# A nanobody against a DUF370 domain-containing protein

The surface this nanobody covers is the end of a helix and the loop that follows it, on a DUF370 domain-containing protein from Bacillota. Small alanines lie there among charged side chains and exposed backbone.

Target sequence: MYLHLGGDRLVLLSQVVAIMEAGSSAMRAYAARAEAEGKLDPCRDGQVHAYVVTRDRVYASAISAATLQRRAVLAGRGLLNEG

Starting nanobody: EVQLVESGGGLVQPGGSLRLSCAASGRTSSIALMAWFRQAPGQEREFVAGITWLVGDTLYADSVRGRFTNSRDNSKNTLYLQMNSLRAEDTAVYYCAAKDRRRPGDPYRAENYDYWGQGTLVTVSS

Predicted complex (target, then binder):
Amino acid sequence: MYLHLGGDRLVLLSQVVAIMEAGSSAMRAYAARAEAEGKLDPCRDGQVHAYVVTRDRVYASAISAATLQRRAVLAGRGLLNEG
Amino acid sequence: EVQLVESGGGLVQPGGSLRLSCAASGRTSSIALMAWFRQAPGQEREFVAGITWLVGDTLYADSVRGRFTNSRDNSKNTLYLQMNSLRAEDTAVYYCAAKDRRRPGDPYRAENYDYWGQGTLVTVSS
Repeated sequence: MYLHLGGDRLVLLSQVVAIMEAGSSAMRAYAARAEAEGKLDPCRDGQVHAYVVTRDRVYASAISAATLQRRAVLAGRGLLNEG
Repeated sequence: EVQLVESGGGLVQPGGSLRLSCAASGRTSSIALMAWFRQAPGQEREFVAGITWLVGDTLYADSVRGRFTNSRDNSKNTLYLQMNSLRAEDTAVYYCAAKDRRRPGDPYRAENYDYWGQGTLVTVSS
């Protein structure tokens, strides 16, 4: 199961630790640390609205945290692909 | 690749201020972190301050926190170090360094940086 981050980017849902809005100072500091350590996947599709934290990396996304969180719940239950 | 050129070093009295500049050129789109290191005679290079390129957050060594300010001019690919309240122990050659986006490892260790300038001398003396 994969979570779509916008554009052609995907992460394995099982690797996702947290999905957070980009606006908090704590998340900005966490993302900065990841960037400094070579672990940040940048967003090329516009303004960053959310960060998806995985065990190995942090992914910046132009999609809101609320939308990504909903996608993750639905993907975990198999609802995104069902009619 | 990436070229870094420092400027702004010189002689200053204790308590004085200096502003260092580091101009980056070449394939700067690959940079994740730009930082200042310094090296006093007989010592290893030590981390001073850094700024993450995309997120834009700053890192400081404890010895300079509150006295030095790292900043960046987005339009010129230039990193600045404003050094205030200078002390004799700040005397060193200051180097600009850049870390590639894919380079793993601790940002406080000089061995994890890919590109280096030639250095600029700062002397703090009466």

Every structure and binding effect here is a computational prediction, with no experimental measurement behind it. Numbering runs sequentially along each chain rather than by an antibody scheme. Substitutions are always in the nanobody, and each round is compared with the parent, the best design so far.

At the start, the nanobody's CDR2 loop lies against target A31, A32 and E35, while CDR3 reaches target E35, A36 and P42.

## Round 1: R101K

In CDR3, R101 forms a salt bridge with target E35 and rests against target P42. With lysine, predicted binding is much weaker, and no reliable pose emerges. Lysine keeps the charge but lacks arginine's broad guanidinium group, which may matter in these surroundings.

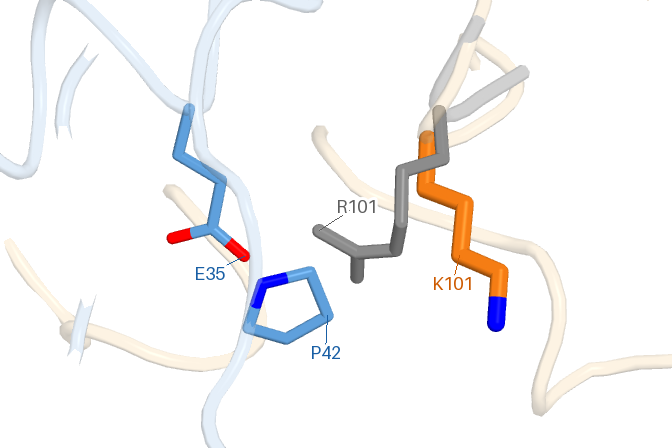
R101K beside target E35 and P42, with the old side chain gray, the new one orange and target residues blue. In every panel, a dashed line is a polar contact in that particular model; a bond that most other predictions lack is treated as absent in the text.

## Round 2: L54V, D57N, R103H, P104G

In CDR2, L54 touches target E35 and P42, and D57 pairs with target R28. In CDR3, R103 and P104 graze target E37. The set is predicted to weaken binding sharply. The pose is uncertain; lost charge pairing or a looser CDR3 could contribute.

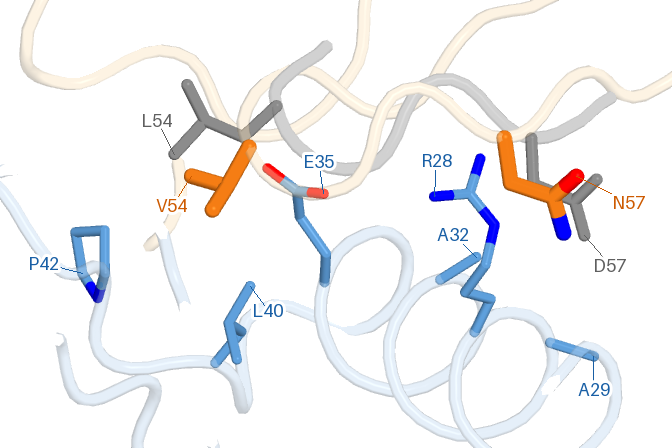
L54V and D57N near target R28, E35 and P42.

## Round 3: V55T

V55 sits against target A31, A32 and E35, and its backbone hydrogen-bonds to E35. Threonine is predicted to strengthen binding, and this design becomes the parent.

T55 keeps the alanine contacts and backbone bond and adds another hydrogen bond to E35, although nanobody T52 loses contact with target A32. Threonine has nearly valine's shape, so the likely benefit is a hydroxyl offered to the carboxylate without extra bulk.

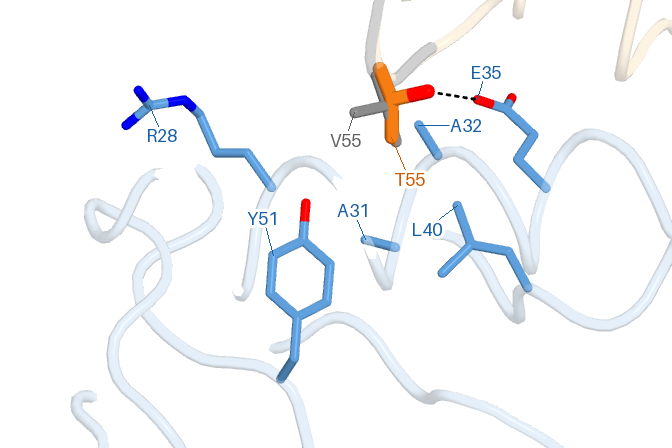
V55T with target A31, A32 and E35.

## Round 4: G105D

G105 in CDR3 makes a backbone-to-backbone hydrogen bond with target E37. Aspartate leaves predicted binding far weaker, with no dependable pose. The loop may need glycine's conformational freedom, or the new charge may be unwelcome near a glutamate.

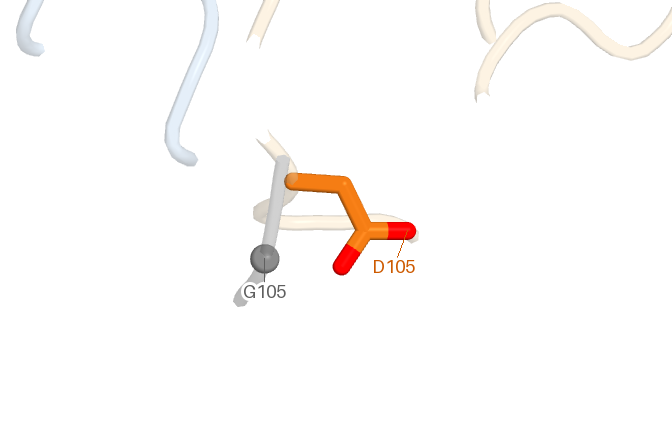
G105D, with no target residue close enough to be drawn.

## Round 5: W53Q, K99Y, R102F

K99 hydrogen-bonds to the backbone of target A36, while W53 and R102 only brush target E35 and G38, respectively. Predicted binding is much weaker. The complex cannot be modelled confidently, and losing the lysine's bond is just one possible cause.

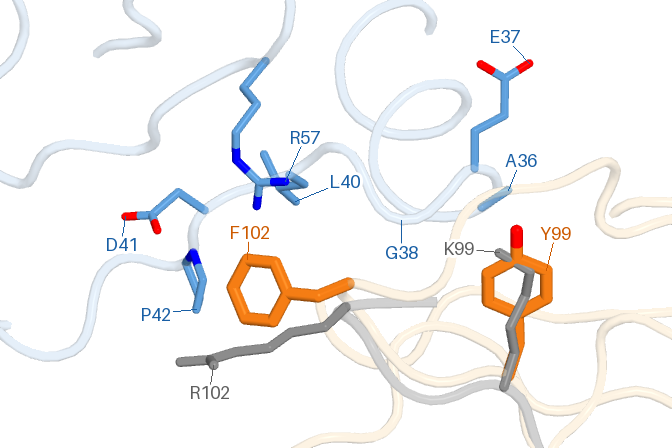
R102F and K99Y, laid onto the parent's pose, near target A36, G38 and R57.

## Round 6: A32S, T52A, L59T

T52 lies against target E35 and A36. Nanobody A32 skims E35, and L59 skims A36. Together these substitutions are predicted to weaken binding greatly. No clear pose results, and the modest original contacts do little to explain why.

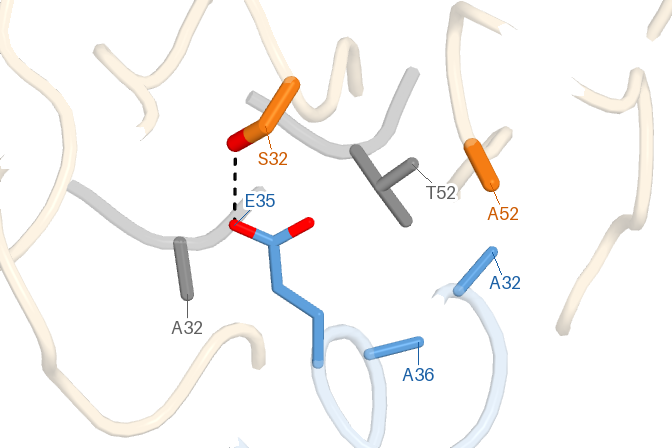
T52A and A32S near target A32, E35 and A36.

## Round 7: L33Y

L33 in CDR1 contacts target A36 in the starting design. With tyrosine, predicted binding is far weaker and the placement unreliable. An aromatic ring may be too large for this spot against the helix.

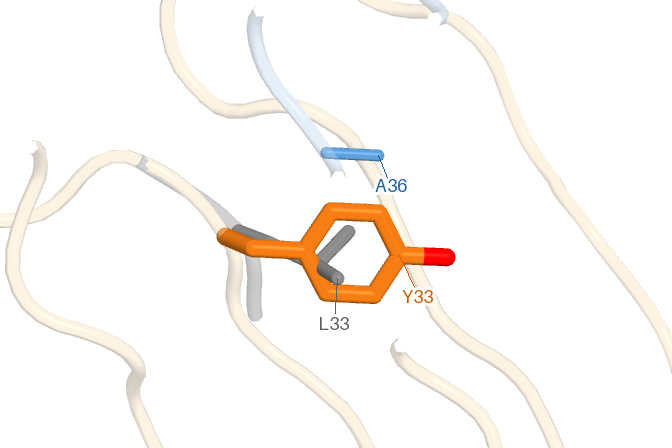
L33Y beside target A36.

## Round 8: L33I, L54H, T55V, P107A

L33 and P107 neighbor target A36, while L54 and T55 both bond to target E35. Predicted binding is much weaker, without a trustworthy pose. Returning to valine removes the hydroxyl gained in round 3, but valine supported the starting complex, so the other substitutions probably contribute.

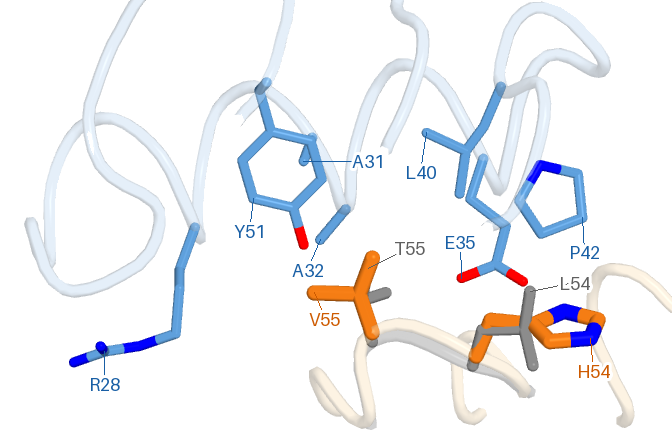
T55V and L54H near target A32, E35 and P42.

## Round 9: T52S, L54F, R101L, P107R

T52, L54 and R101 surround target E35, and P107 rests on target A36. This combination is predicted to weaken binding severely. No convincing complex forms; possible causes include a bulky ring at 54 and lost charge at 101.

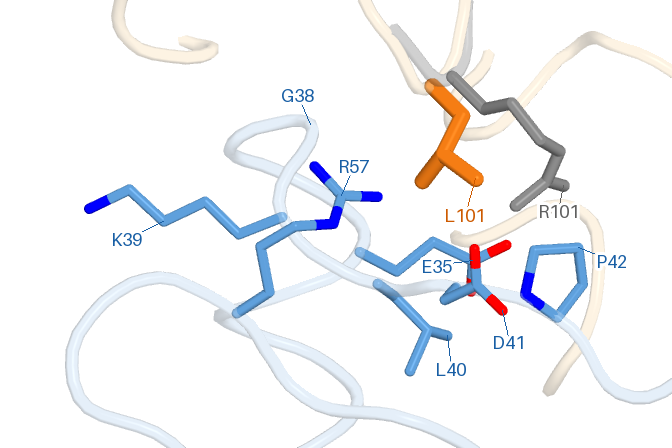
R101L, laid onto the parent's pose, near target E35 and P42.

## Round 10: L33I, W53F, L54R

L33 lies by target A36, W53 grazes target E35, and L54 touches E35 and target P42. Predicted binding is far weaker, and the pose is unresolved. Arginine at 54 might seem to suit a glutamate, but charge helps only if the geometry allows pairing.

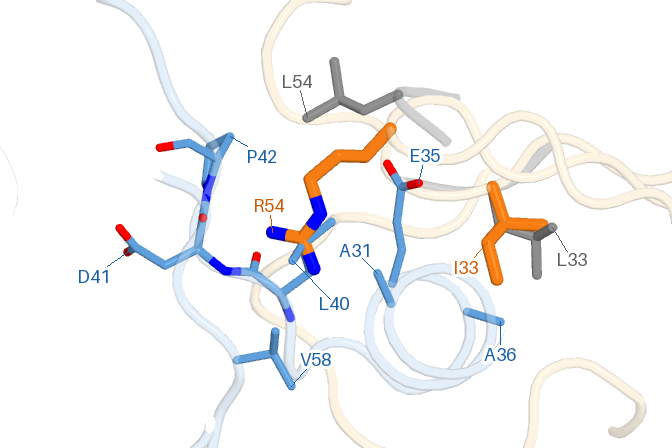
L54R and L33I, laid onto the parent's pose, near target E35, A36 and P42.

## Round 11: W53L

W53 in CDR2 has only slight contact with target E35. Predicted binding is essentially unchanged with leucine, so the parent stays. L53 makes a backbone hydrogen bond to E35, and the tryptophan ring appears dispensable.

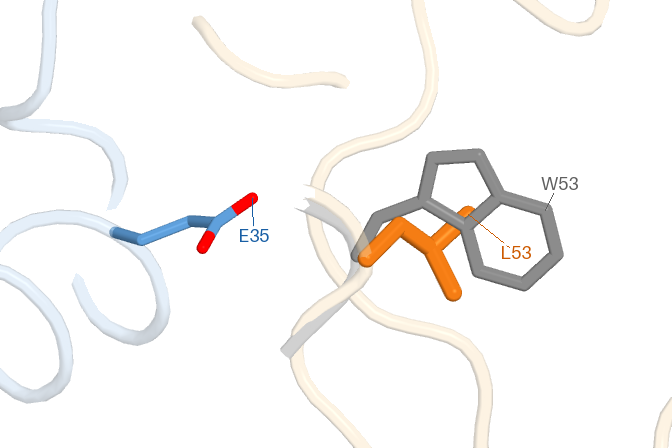
W53L beside target E35.

## Round 12: A32G, D57Y, R102Y, P104R

D57 now only leans on target A32. Nanobody A32, R102 and P104 lightly touch target E35, G38 and E37, respectively. Predicted binding is stronger, and all four substitutions carry forward.

G32 and Y57 keep their predecessors' contacts. Y102 lies against target R57, while R104 rests on target K39 and forms a salt bridge with target D56, despite the like charge of R57 nearby. This wider CDR3 footprint plausibly explains the gain, though no substitution is isolated.

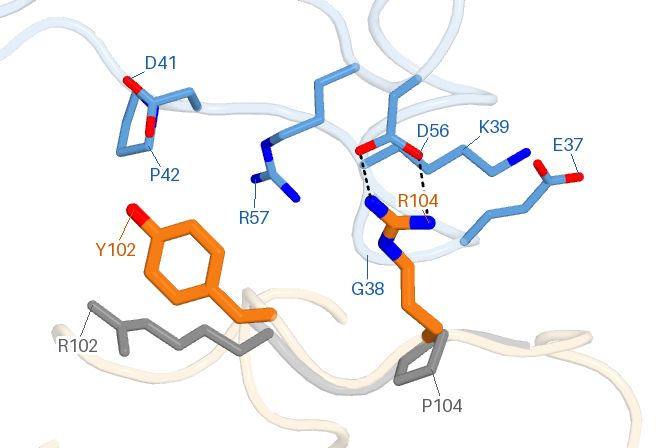
P104R and R102Y with target K39, D56 and R57.

## Round 13: T55R

T55 fits against target A31 and A32 and bonds twice to target E35. Arginine is predicted to weaken binding substantially.

R55 merely grazes target E35, L40, V48 and Y51. Nanobody T52 gains a hydrogen bond to E35, but R101 loses its salt bridge. A long side chain probably cannot fit where valine and threonine do.

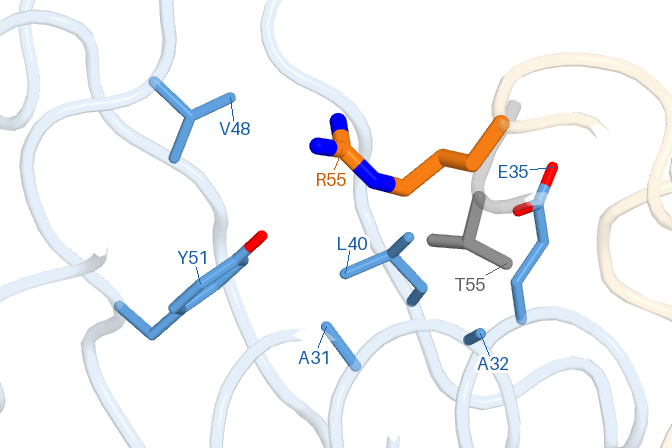
T55R near target A31, A32, E35 and Y51.

## Round 14: L33F, R101M, Y102K, R103G

L33 neighbors target A36, R101 pairs with target E35, Y102 lies on target R57, and R103 skims target E37 and G38. Predicted binding is much weaker, with no credible pose. A ring at 33 echoes round 7, and K102 could repel R57, but the causes cannot be separated.

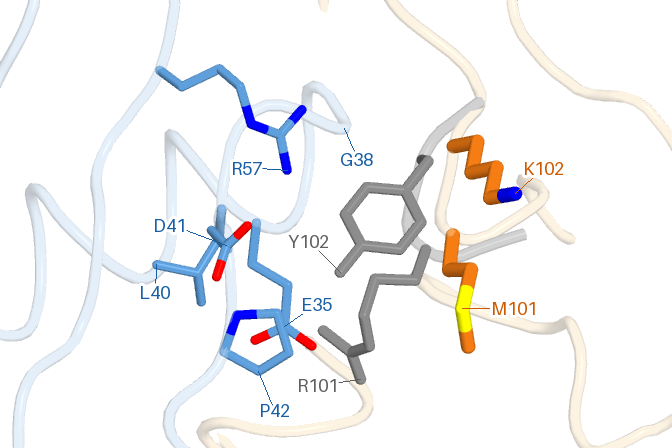
R101M and Y102K near target E35, D41 and R57.

## Round 15: W53R, L54A, R101K

W53 grazes target E35. L54 bonds to E35 through its backbone, R101 forms a salt bridge with it, and both touch target P42. The trio is predicted to strengthen binding and gives the new parent.

R53 and A54 both make backbone hydrogen bonds to E35, while K101 keeps the P42 contact without the salt bridge. Y102 gains a hydrogen bond to target D41, and R104 gains one to the backbone of target D56. The smaller residue at 54 may let the loops settle differently. Compare round 1: R101K alone was heavily penalized, so its effect seems to depend on the surrounding residues.

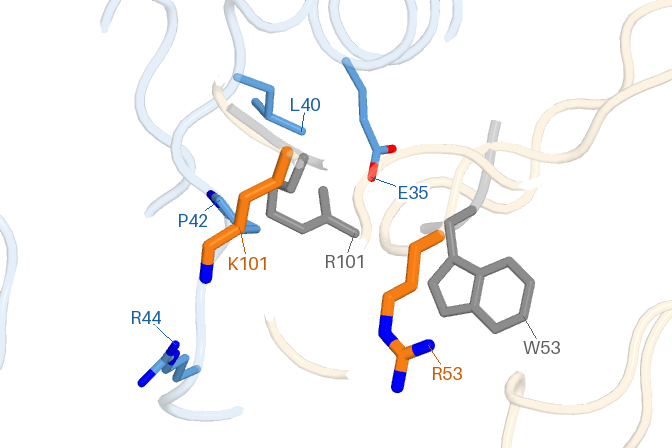
R101K and W53R near target E35 and P42.

## Round 16: Y102R, R104S, P107G

Y102 engages target D41 and R57; R104 engages target G38, K39 and D56; P107 rests on target A36. Predicted binding is far weaker.

R102 puts a positive charge near target R57, while S104 and G107 only brush target E37 and A36, respectively. K101 loses its contact with target P42, and G105 its bond to E37. New contacts from L33 to target A36 and Y57 to target A29 apparently cannot offset CDR3's loosened hold.

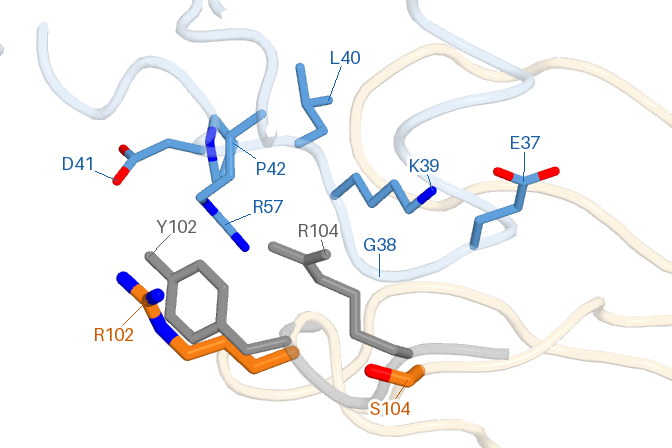
Y102R and R104S near target E37, D41 and R57.

## Round 17: T55L, Y57P, K99G, R104K

T55 bonds to target E35, Y57 touches target A32, K99 bonds to the backbone of target A36, and R104 pairs with target D56. These substitutions are predicted to weaken binding drastically. The pose is uncertain, perhaps because several polar anchors change at once.

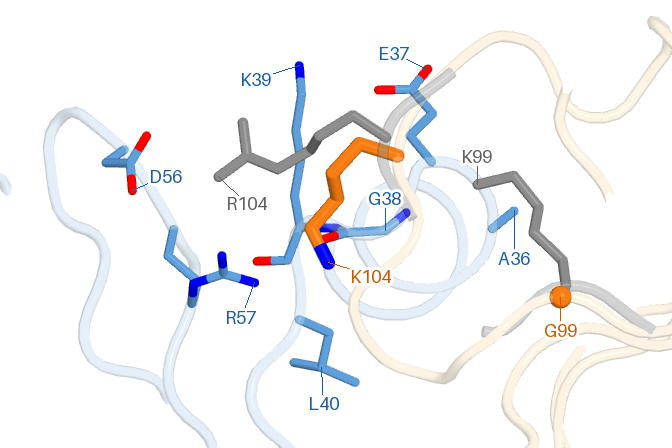
R104K and K99G, laid onto the parent's pose, near target A36, K39 and D56.

## The resulting design

The best design comes from round 15. It carries A32G, W53R, L54A, V55T, D57Y, R101K, R102Y and P104R. Its predicted binding is far stronger than the starting nanobody's, and its interface is modelled with confidence.

Final nanobody: EVQLVESGGGLVQPGGSLRLSCAASGRTSSIGLMAWFRQAPGQEREFVAGITRATGYTLYADSVRGRFTNSRDNSKNTLYLQMNSLRAEDTAVYYCAAKDKYRRGDPYRAENYDYWGQGTLVTVSS

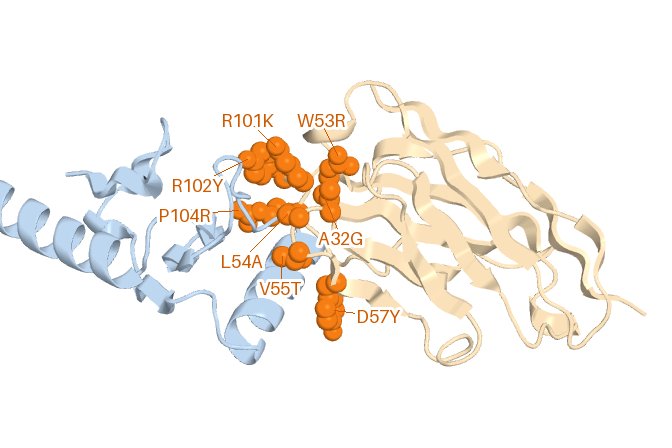
The final complex, with the target pale blue, the nanobody pale orange and side chains that differ from the start as orange spheres.

## What this target wants from a binder

The predictions favor surrounding target E35 with hydrogen bonds from the backbone of nanobody positions 53 to 55. Position 55 does best with threonine, which is compact and offers a hydroxyl. Position 53 accepts varied side chains, and the best design has a small one at 54. T52, Y57 and P107 cover the helix's alanines.

In CDR3, the predictions favor K99 and G105 bonding to the target's backbone, and a long, basic residue at 101 against target P42, with arginine or lysine depending on context. Tyrosine at 102 spans target D41 and R57, and arginine at 104 reaches target D56. Support for those two comes from combined substitutions.

The clearest things to avoid are tyrosine at 33, arginine at 55 and aspartate at 105, each predicted on its own to weaken binding greatly.